# Reshaping a minibinder for a LytTR family protein

A glutamate on one strand of the target lies where binder arginine and asparagine side chains converge. The target is a LytTR family transcriptional regulator DNA-binding domain-containing protein from Bacillota, and the binder is a helical minibinder of 85 residues.

Target sequence: MVSFPFVGGERSLDPESIIYVQTEGHRNVFFVIEGQEEMQFRIYQRLDEIERVLLPYGFIRCHRSCLVNMRYVTEVSNYLMTISTGEVFTIPRSRYQMVKKLFREYTK

Starting binder: MDLEEYLRRRNRLFRRLRRAEDDEEFLRVIEEAIAVFAAIMRAIAAEGDDDKDSSKMMAIIRRNFLETLIEVIRMHLRRQRRRRQ

Predicted starting complex, target first:
């Protein structure tokens, strides 16, 4: 369990339930699934701080505004990252080889 | 519109499609998704002219869009069948 100071109150989440975190305007949004229910929780905490908490649980920063749980990644190719929900994210050229390597190591 | 902005809008629209319970809402969101897809295709074509990289990017984006579209349509059809039972 990890705890974060979300808008509306502090909440503990199973890291496996967190699909990705993405910056939207002045806030970061956690996209979460528990069972079949998809939820979103908003937070003012910086993505760098969130990343430090989530890195031990198999999260990867595919670009400056997005942190993705490798548990849900289905493909890394063509400078894109695809997850099991069908959502897609760009991977900057400067990070692409490292992201591919980390994903490969995760899936072995 | 650049690729990152397109993907953010695409992802939001497909999340709405996964949750749409009403056929009218589903169709309206589909129309919006197609418009957004058409916009990025025009933007890439305008920037890249006829070079190989632009053609490859357009093919990748088209495939990703169509595959996801088919999947959300399947999900919607399954949902509507359950509601009728």
């Amino acid at each position: 369990m990890v705890s974060f100071p979300f808008v509306g109150g502090e909440r503990s989440l199973d890291p496996e339930s967190i699909i990705y975190v993405q910056t939207e305007g002045h806030r970061n949004v956690f996209f979460v699934i528990e069972g079949q229910e998809e939820m979103q929780f908003r937070i003012y905490q910086r993505l760098d701080e969130i990343e430090r908490v989530l890195l031990p649980y198999g999260f990867i920063r595919c670009h400056r505004s997005c942190l993705v749980n490798m548990r849900y990644v289905t493909e890394v190719s063509n400078y894109l990252m695809t997850i099991s929900t069908g959502e897609v994210f760009t991977i900057p050229r400067s990070r692409y080889q490292m992201v591919k390597k980390l994903f490969r190591e995760y899936t072995k | 519109m650049d690729l990152e902005e397109y993907l953010r809008r695409r992802n939001r629209l497909f999340r709405r499609l996964r949750r749409a319970e009403d056929d009218e809402e589903f169709l309206r969101v589909i129309e919006e998704a197609i418009a957004v897809f058409a916009a990025i295709m025009r933007a890439i074509a305008a920037e890249g002219d006829d070079d190989k990289d632009s053609s490859k990017m357009m093919a990748i984006i088209r495939r990703n869009f169509l595959e996801t579209l088919i999947e959300v349509i399947r999900m919607h059809l399954r949902r509507q069948r359950r509601r009728r039972q």

That glutamate is target E87. Binder helix 1 lies across it and the surrounding strands, while helix 3 touches target loop residue N78. All structures and binding effects here are computed, not measured. Each variant makes its swaps in the running best, initially the starting binder.

## Variant 1

Problem: What does R18H, in helix 1, do?

Solution: It ranks far lower. Binder R18 forms salt bridges with target E38 and E87 and a hydrogen bond to the target T85 backbone. With histidine, the binder cannot be placed reliably. The shorter, mostly neutral side chain probably cannot span the acidic pair.

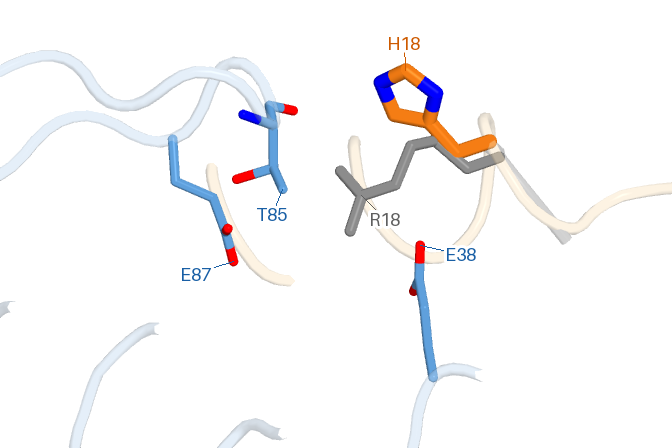
R18H near target E38, T85 and E87, with the old side chain gray, the new one orange and target residues blue. These views use one predicted model apiece and draw its polar contacts as dashes; the description keeps to bonds found in a majority of the models.

## Variant 2

Problem: How does E4N, early in helix 1, fare?

Solution: It is predicted to impair binding greatly. Binder E4 only grazes target H63, S65 and T90, whereas N4 packs against T90 and hydrogen-bonds to it. These contacts do not explain the drop, though the lost negative charge may matter.

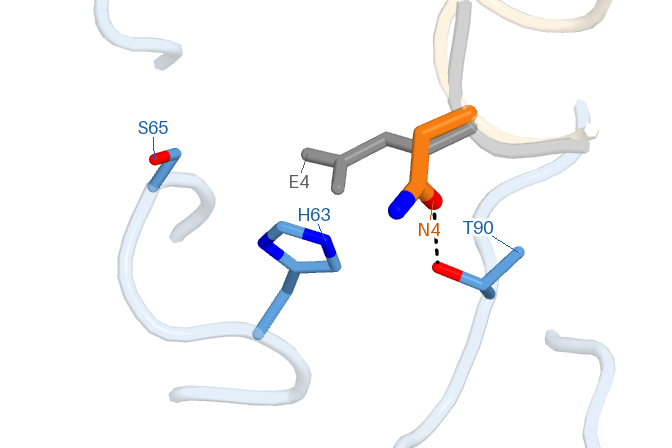
E4N beside target H63, S65 and T90.

## Variant 3

Problem: What follows from R8L/R15H, both in helix 1?

Solution: The pair ranks lower. Binder L8 still rests against target Q22 but lacks the arginine's hydrogen bond to the target T23 backbone. Binder H15 keeps contact with target Y20 and F31, while a hydrogen bond replaces the salt bridge to target E87. Either swap could be responsible.

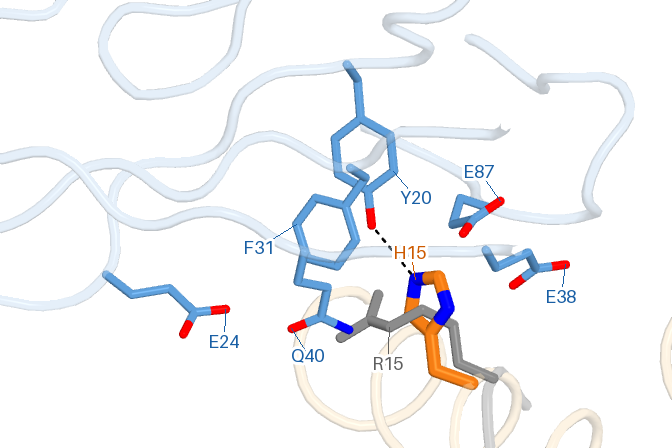
R15H among target Y20, F31, E38 and E87.

## Variant 4

Problem: Where does R8G/R18D rank?

Solution: Far lower, with no dependable bound arrangement. Glycine removes the side chain that reaches target Q22 and T23. Aspartate brings negative charge to the position facing target E38 and E87, so repulsion is plausible, although the two effects cannot be separated.

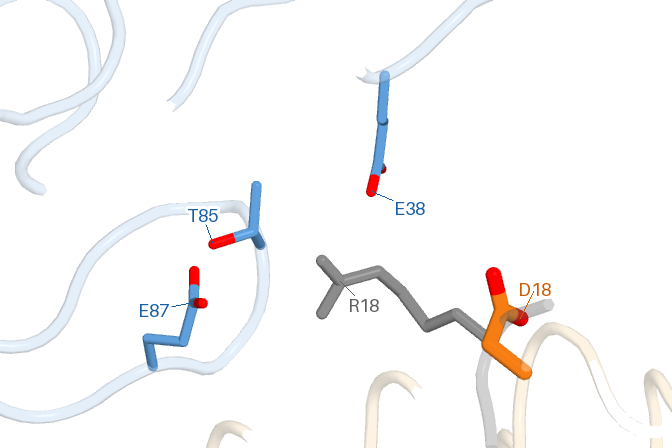
R18D with target E38, T85 and E87.

## Variant 5

Problem: How does R15F affect predicted binding?

Solution: The variant ranks lower. Binder F15 leans on target E38, giving up the arginine's contacts with target Y20, F31 and E87. Binder R12 picks up target E24, F31 and Q40, but binder R8 loses its backbone bond. A nonpolar ring apparently cannot replace arginine's polar interactions.

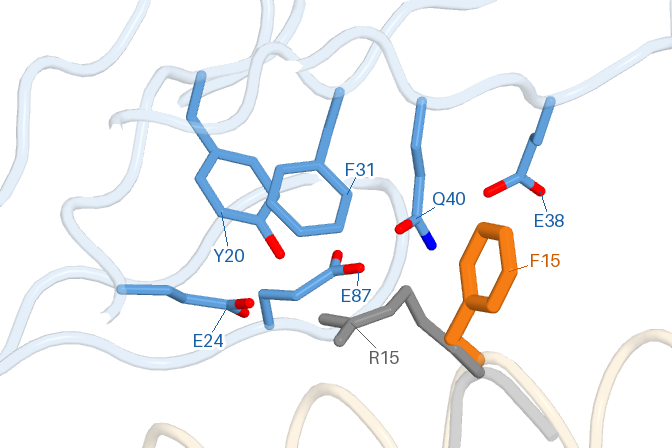
R15F amid target Y20, E24, F31, E38, Q40 and E87.

## Variant 6

Problem: What happens with E4K/R15W?

Solution: It is predicted to impair binding severely, and no trustworthy placement emerges. Lysine reverses the charge near target H63, while tryptophan puts a bulky neutral ring where arginine pairs with target E87. Either or both may be at fault.

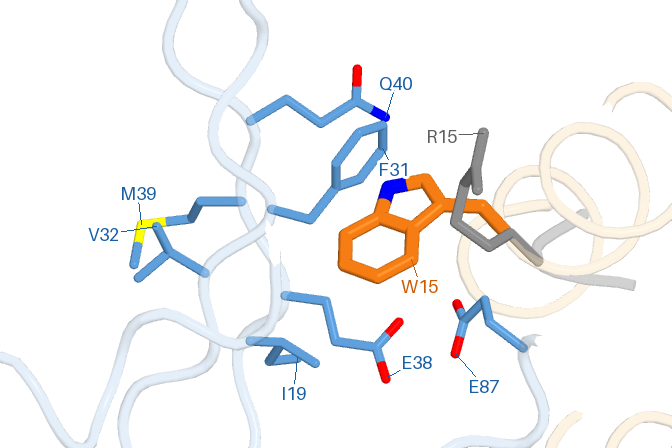
R15W near target F31, E38, Q40 and E87.

## Variant 7

Problem: What is the effect of R8N?

Solution: The ranking is essentially unchanged, and the swap is not kept. Binder N8 hydrogen-bonds to target Q22, replacing the arginine's packing there and its bond to the target T23 backbone. The new polar contact may offset the loss.

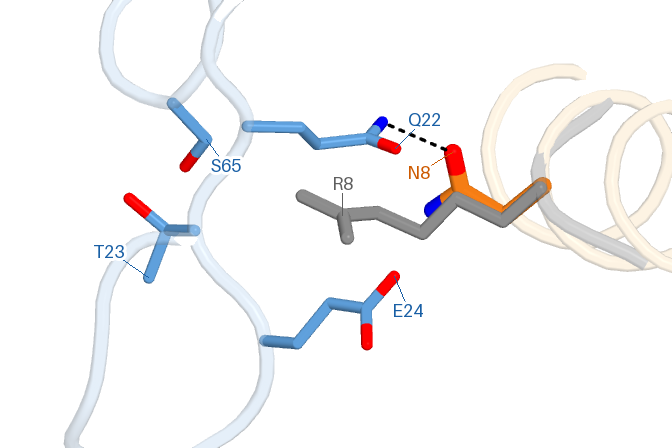
R8N beside target Q22, T23 and E24.

## Variant 8

Problem: How does N11R, in the middle of helix 1, compare?

Solution: It ranks far lower. Binder R11 still touches target E87 but loses the asparagine's hydrogen bond to the target V88 backbone. Despite gains elsewhere, binder L7 releases target F89, and binder R8 releases target Q22 and T23. The longer side chain may unseat the helix.

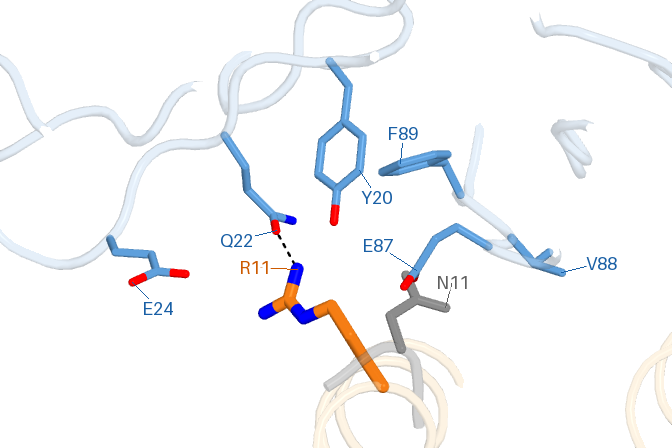
N11R with target Q22, E87, V88 and F89.

## Variant 9

Problem: What does K56R/E67S, in helix 3, do?

Solution: It is predicted to improve binding and becomes the running best. Binder K56 merely brushes target N78, whereas R56 hydrogen-bonds to it, and binder R18 adds packing against target T85. Binder position 67 has no lasting target contact before or after. The new bond is a plausible cause, but neither swap is tested alone.

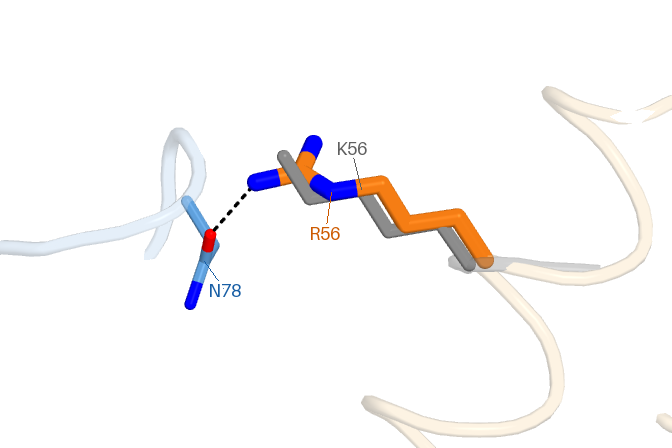
K56R next to target N78.

## Variant 10

Problem: Where does R8E rank against the new running best?

Solution: It ranks lower. Binder E8 holds neither target Q22 nor T23, and finds no other steady partner. Unlike asparagine, glutamate seems to offer nothing in exchange for the arginine's contacts.

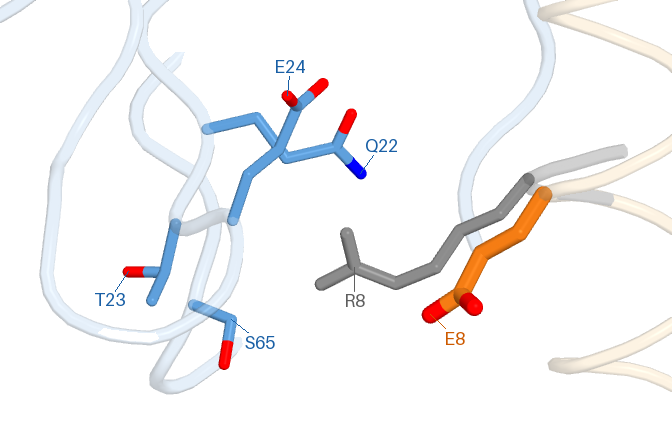
R8E near target Q22, T23 and E24.

## Variant 11

Problem: What comes of I60V, in helix 3?

Solution: Predicted binding stays about level, so isoleucine remains. Both side chains sit against target N78, suggesting that this contact tolerates a slightly smaller branched residue.

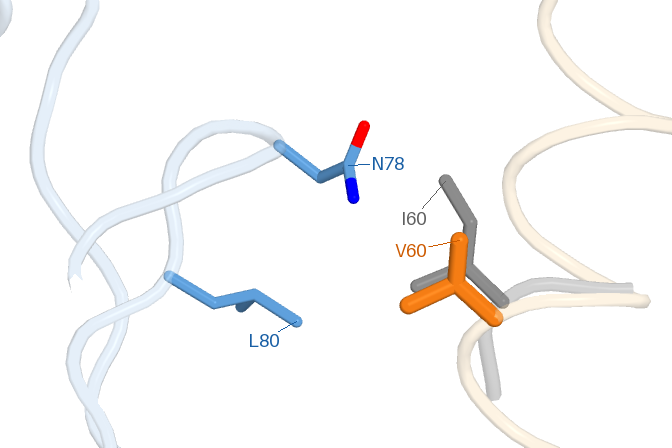
I60V beside target N78 and L80.

## Variant 12

Problem: How does E4D/R15H fare?

Solution: This pair ranks far lower. Binder D4 gains packing and a hydrogen bond at target T90, while binder H15 again trades the target E87 salt bridge for a hydrogen bond. Binder R12 pairs with target E24, and binder R8 loses target T23. The helix may shift, but neither swap can be singled out.

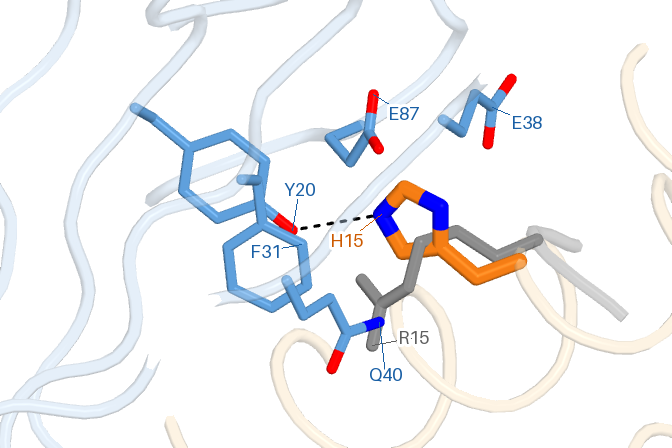
R15H with target Y20, F31 and E87.

## Variant 13

Problem: What results from E4L/R15M?

Solution: The swaps are predicted to impair binding sharply, leaving the binder's position uncertain. Both replace charged side chains with hydrophobic ones. Methionine cannot reproduce the arginine's polar bonds to target Y20 and E87, which may be part of the cause.

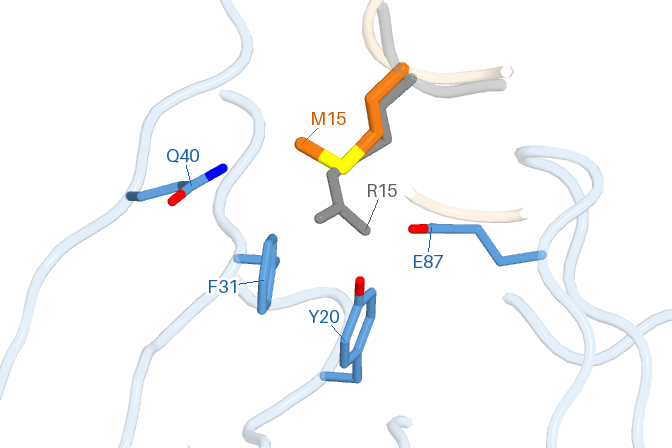
R15M among target Y20, F31, Q40 and E87.

## Variant 14

Problem: How does F37H, in helix 2, compare?

Solution: It ranks higher and joins K56R/E67S in the running best. Neither side chain steadily touches the target, so the effect is probably indirect, perhaps through how the helices settle together. Binder R56, M57 and I60 gain packing against target N78, L80 and S77, respectively. Meanwhile, binder L7 loses target F89, and binder R10 loses its bond to the target G86 backbone.

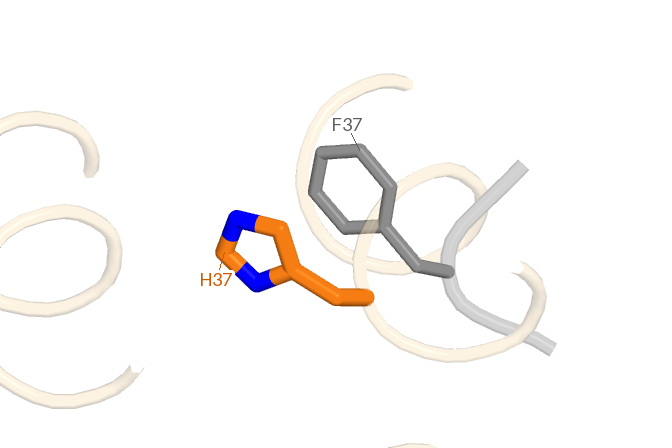
F37H, with no target residue near enough to draw.

## Variant 15

Problem: What does L3Y, at the start of helix 1, do?

Solution: It ranks far lower. Binder L3 nestles against target T90, which Y3 hardly reaches. The larger, stiffer ring probably fits this spot less well than leucine.

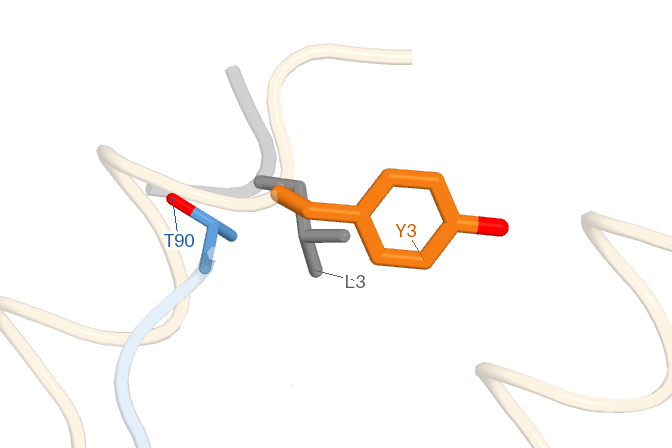
L3Y next to target T90.

## Variant 16

Problem: What happens with E31A/A38E, in binder helix 2?

Solution: It is predicted to impair binding. Neither position has a stable target contact before or after. Binder R15 loses its salt bridge to target E87 and binder R18 its packing against target T85, while binder N64 gains target V88. The effect appears indirect and cannot be assigned to one swap.

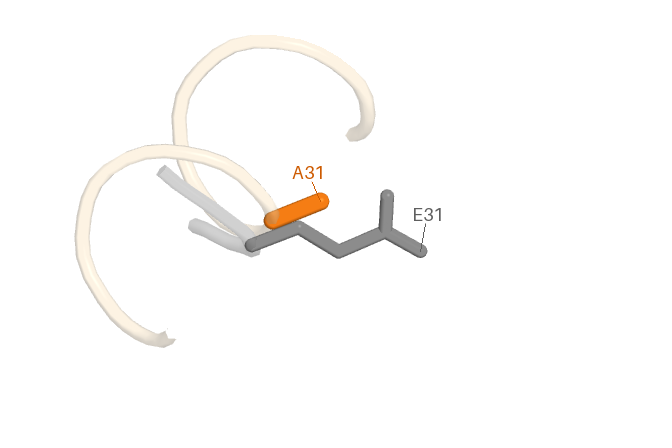
E31A, with no target residue within drawing range.

## Variant 17

Problem: Where does F14Y, in helix 1, rank?

Solution: About even with the running best, and it is not adopted. Binder F14 skims target G86, whereas Y14 packs against target G86 and E87. Binder N64 gains target V88, but binder R15 loses its salt bridge, so gains and losses may cancel.

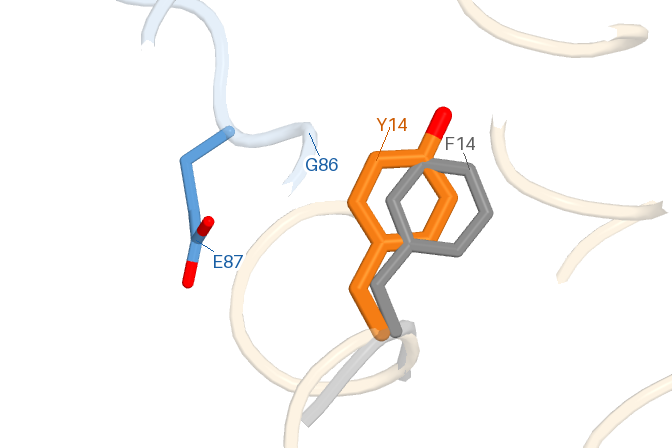
F14Y beside target G86 and E87.

## Variant 18

Problem: What is the effect of R8T?

Solution: It is predicted to impair binding greatly. Binder T8 loses hold of target Q22 and T23, and binder R15 loses its salt bridge. Binder R10 gains a bond to the target G86 backbone, while binder N64 loses its own and meets target V88. Short, branched threonine may both lack reach and suit the helix poorly.

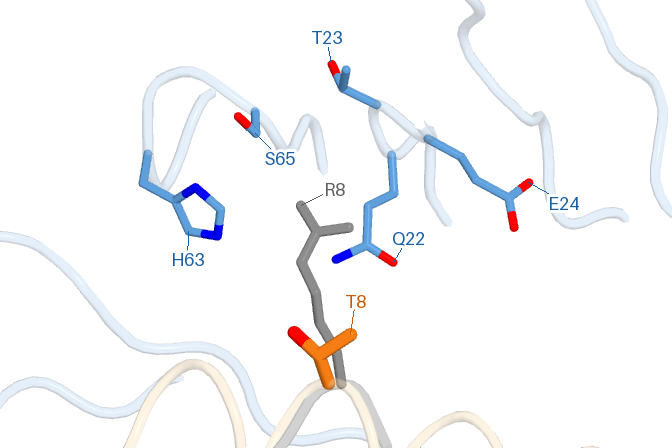
R8T near target Q22, T23 and E24.

## What the target wants

The best design overall carries F37H/K56R/E67S. It ranks far higher than the start, and its interface is predicted with confidence.

Final binder: MDLEEYLRRRNRLFRRLRRAEDDEEFLRVIEEAIAVHAAIMRAIAAEGDDDKDSSRMMAIIRRNFLSTLIEVIRMHLRRQRRRRQ

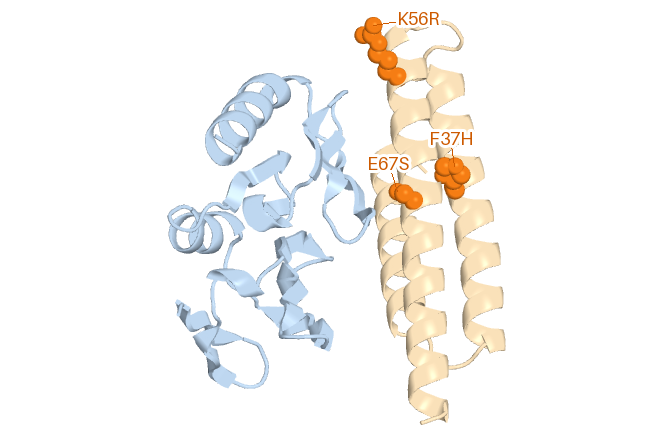
The final complex, with the target pale blue, the binder pale orange and side chains that differ from the start as orange spheres.

The predictions favor long, positive side chains facing the target's acidic patch: binder R18 bridges target E38 and E87, and binder R15 links target E87, Y20 and F31. They also favor a compact amide at binder position 11, bonded to the target V88 backbone, and leucine at position 3 against target T90. Glutamate is preferred at binder position 4, which in the final design hydrogen-bonds to target H63. Binder position 8 accepts arginine or asparagine, both of which engage target Q22.

Helix 3 supplies another patch. Binder R56, M57, I60 and I61 cover target S77, N78 and L80, with valine tolerated at position 60, and binder R63 pairs with target E75. Away from the interface, histidine is favored over phenylalanine at binder position 37.

The predictions disfavor removing the positive charge at binder positions 15 and 18, enlarging positions 3 and 11, and placing glutamate or threonine at position 8. Extra contacts alone do not ensure a higher rank, so judge each swap by what happens across the whole interface.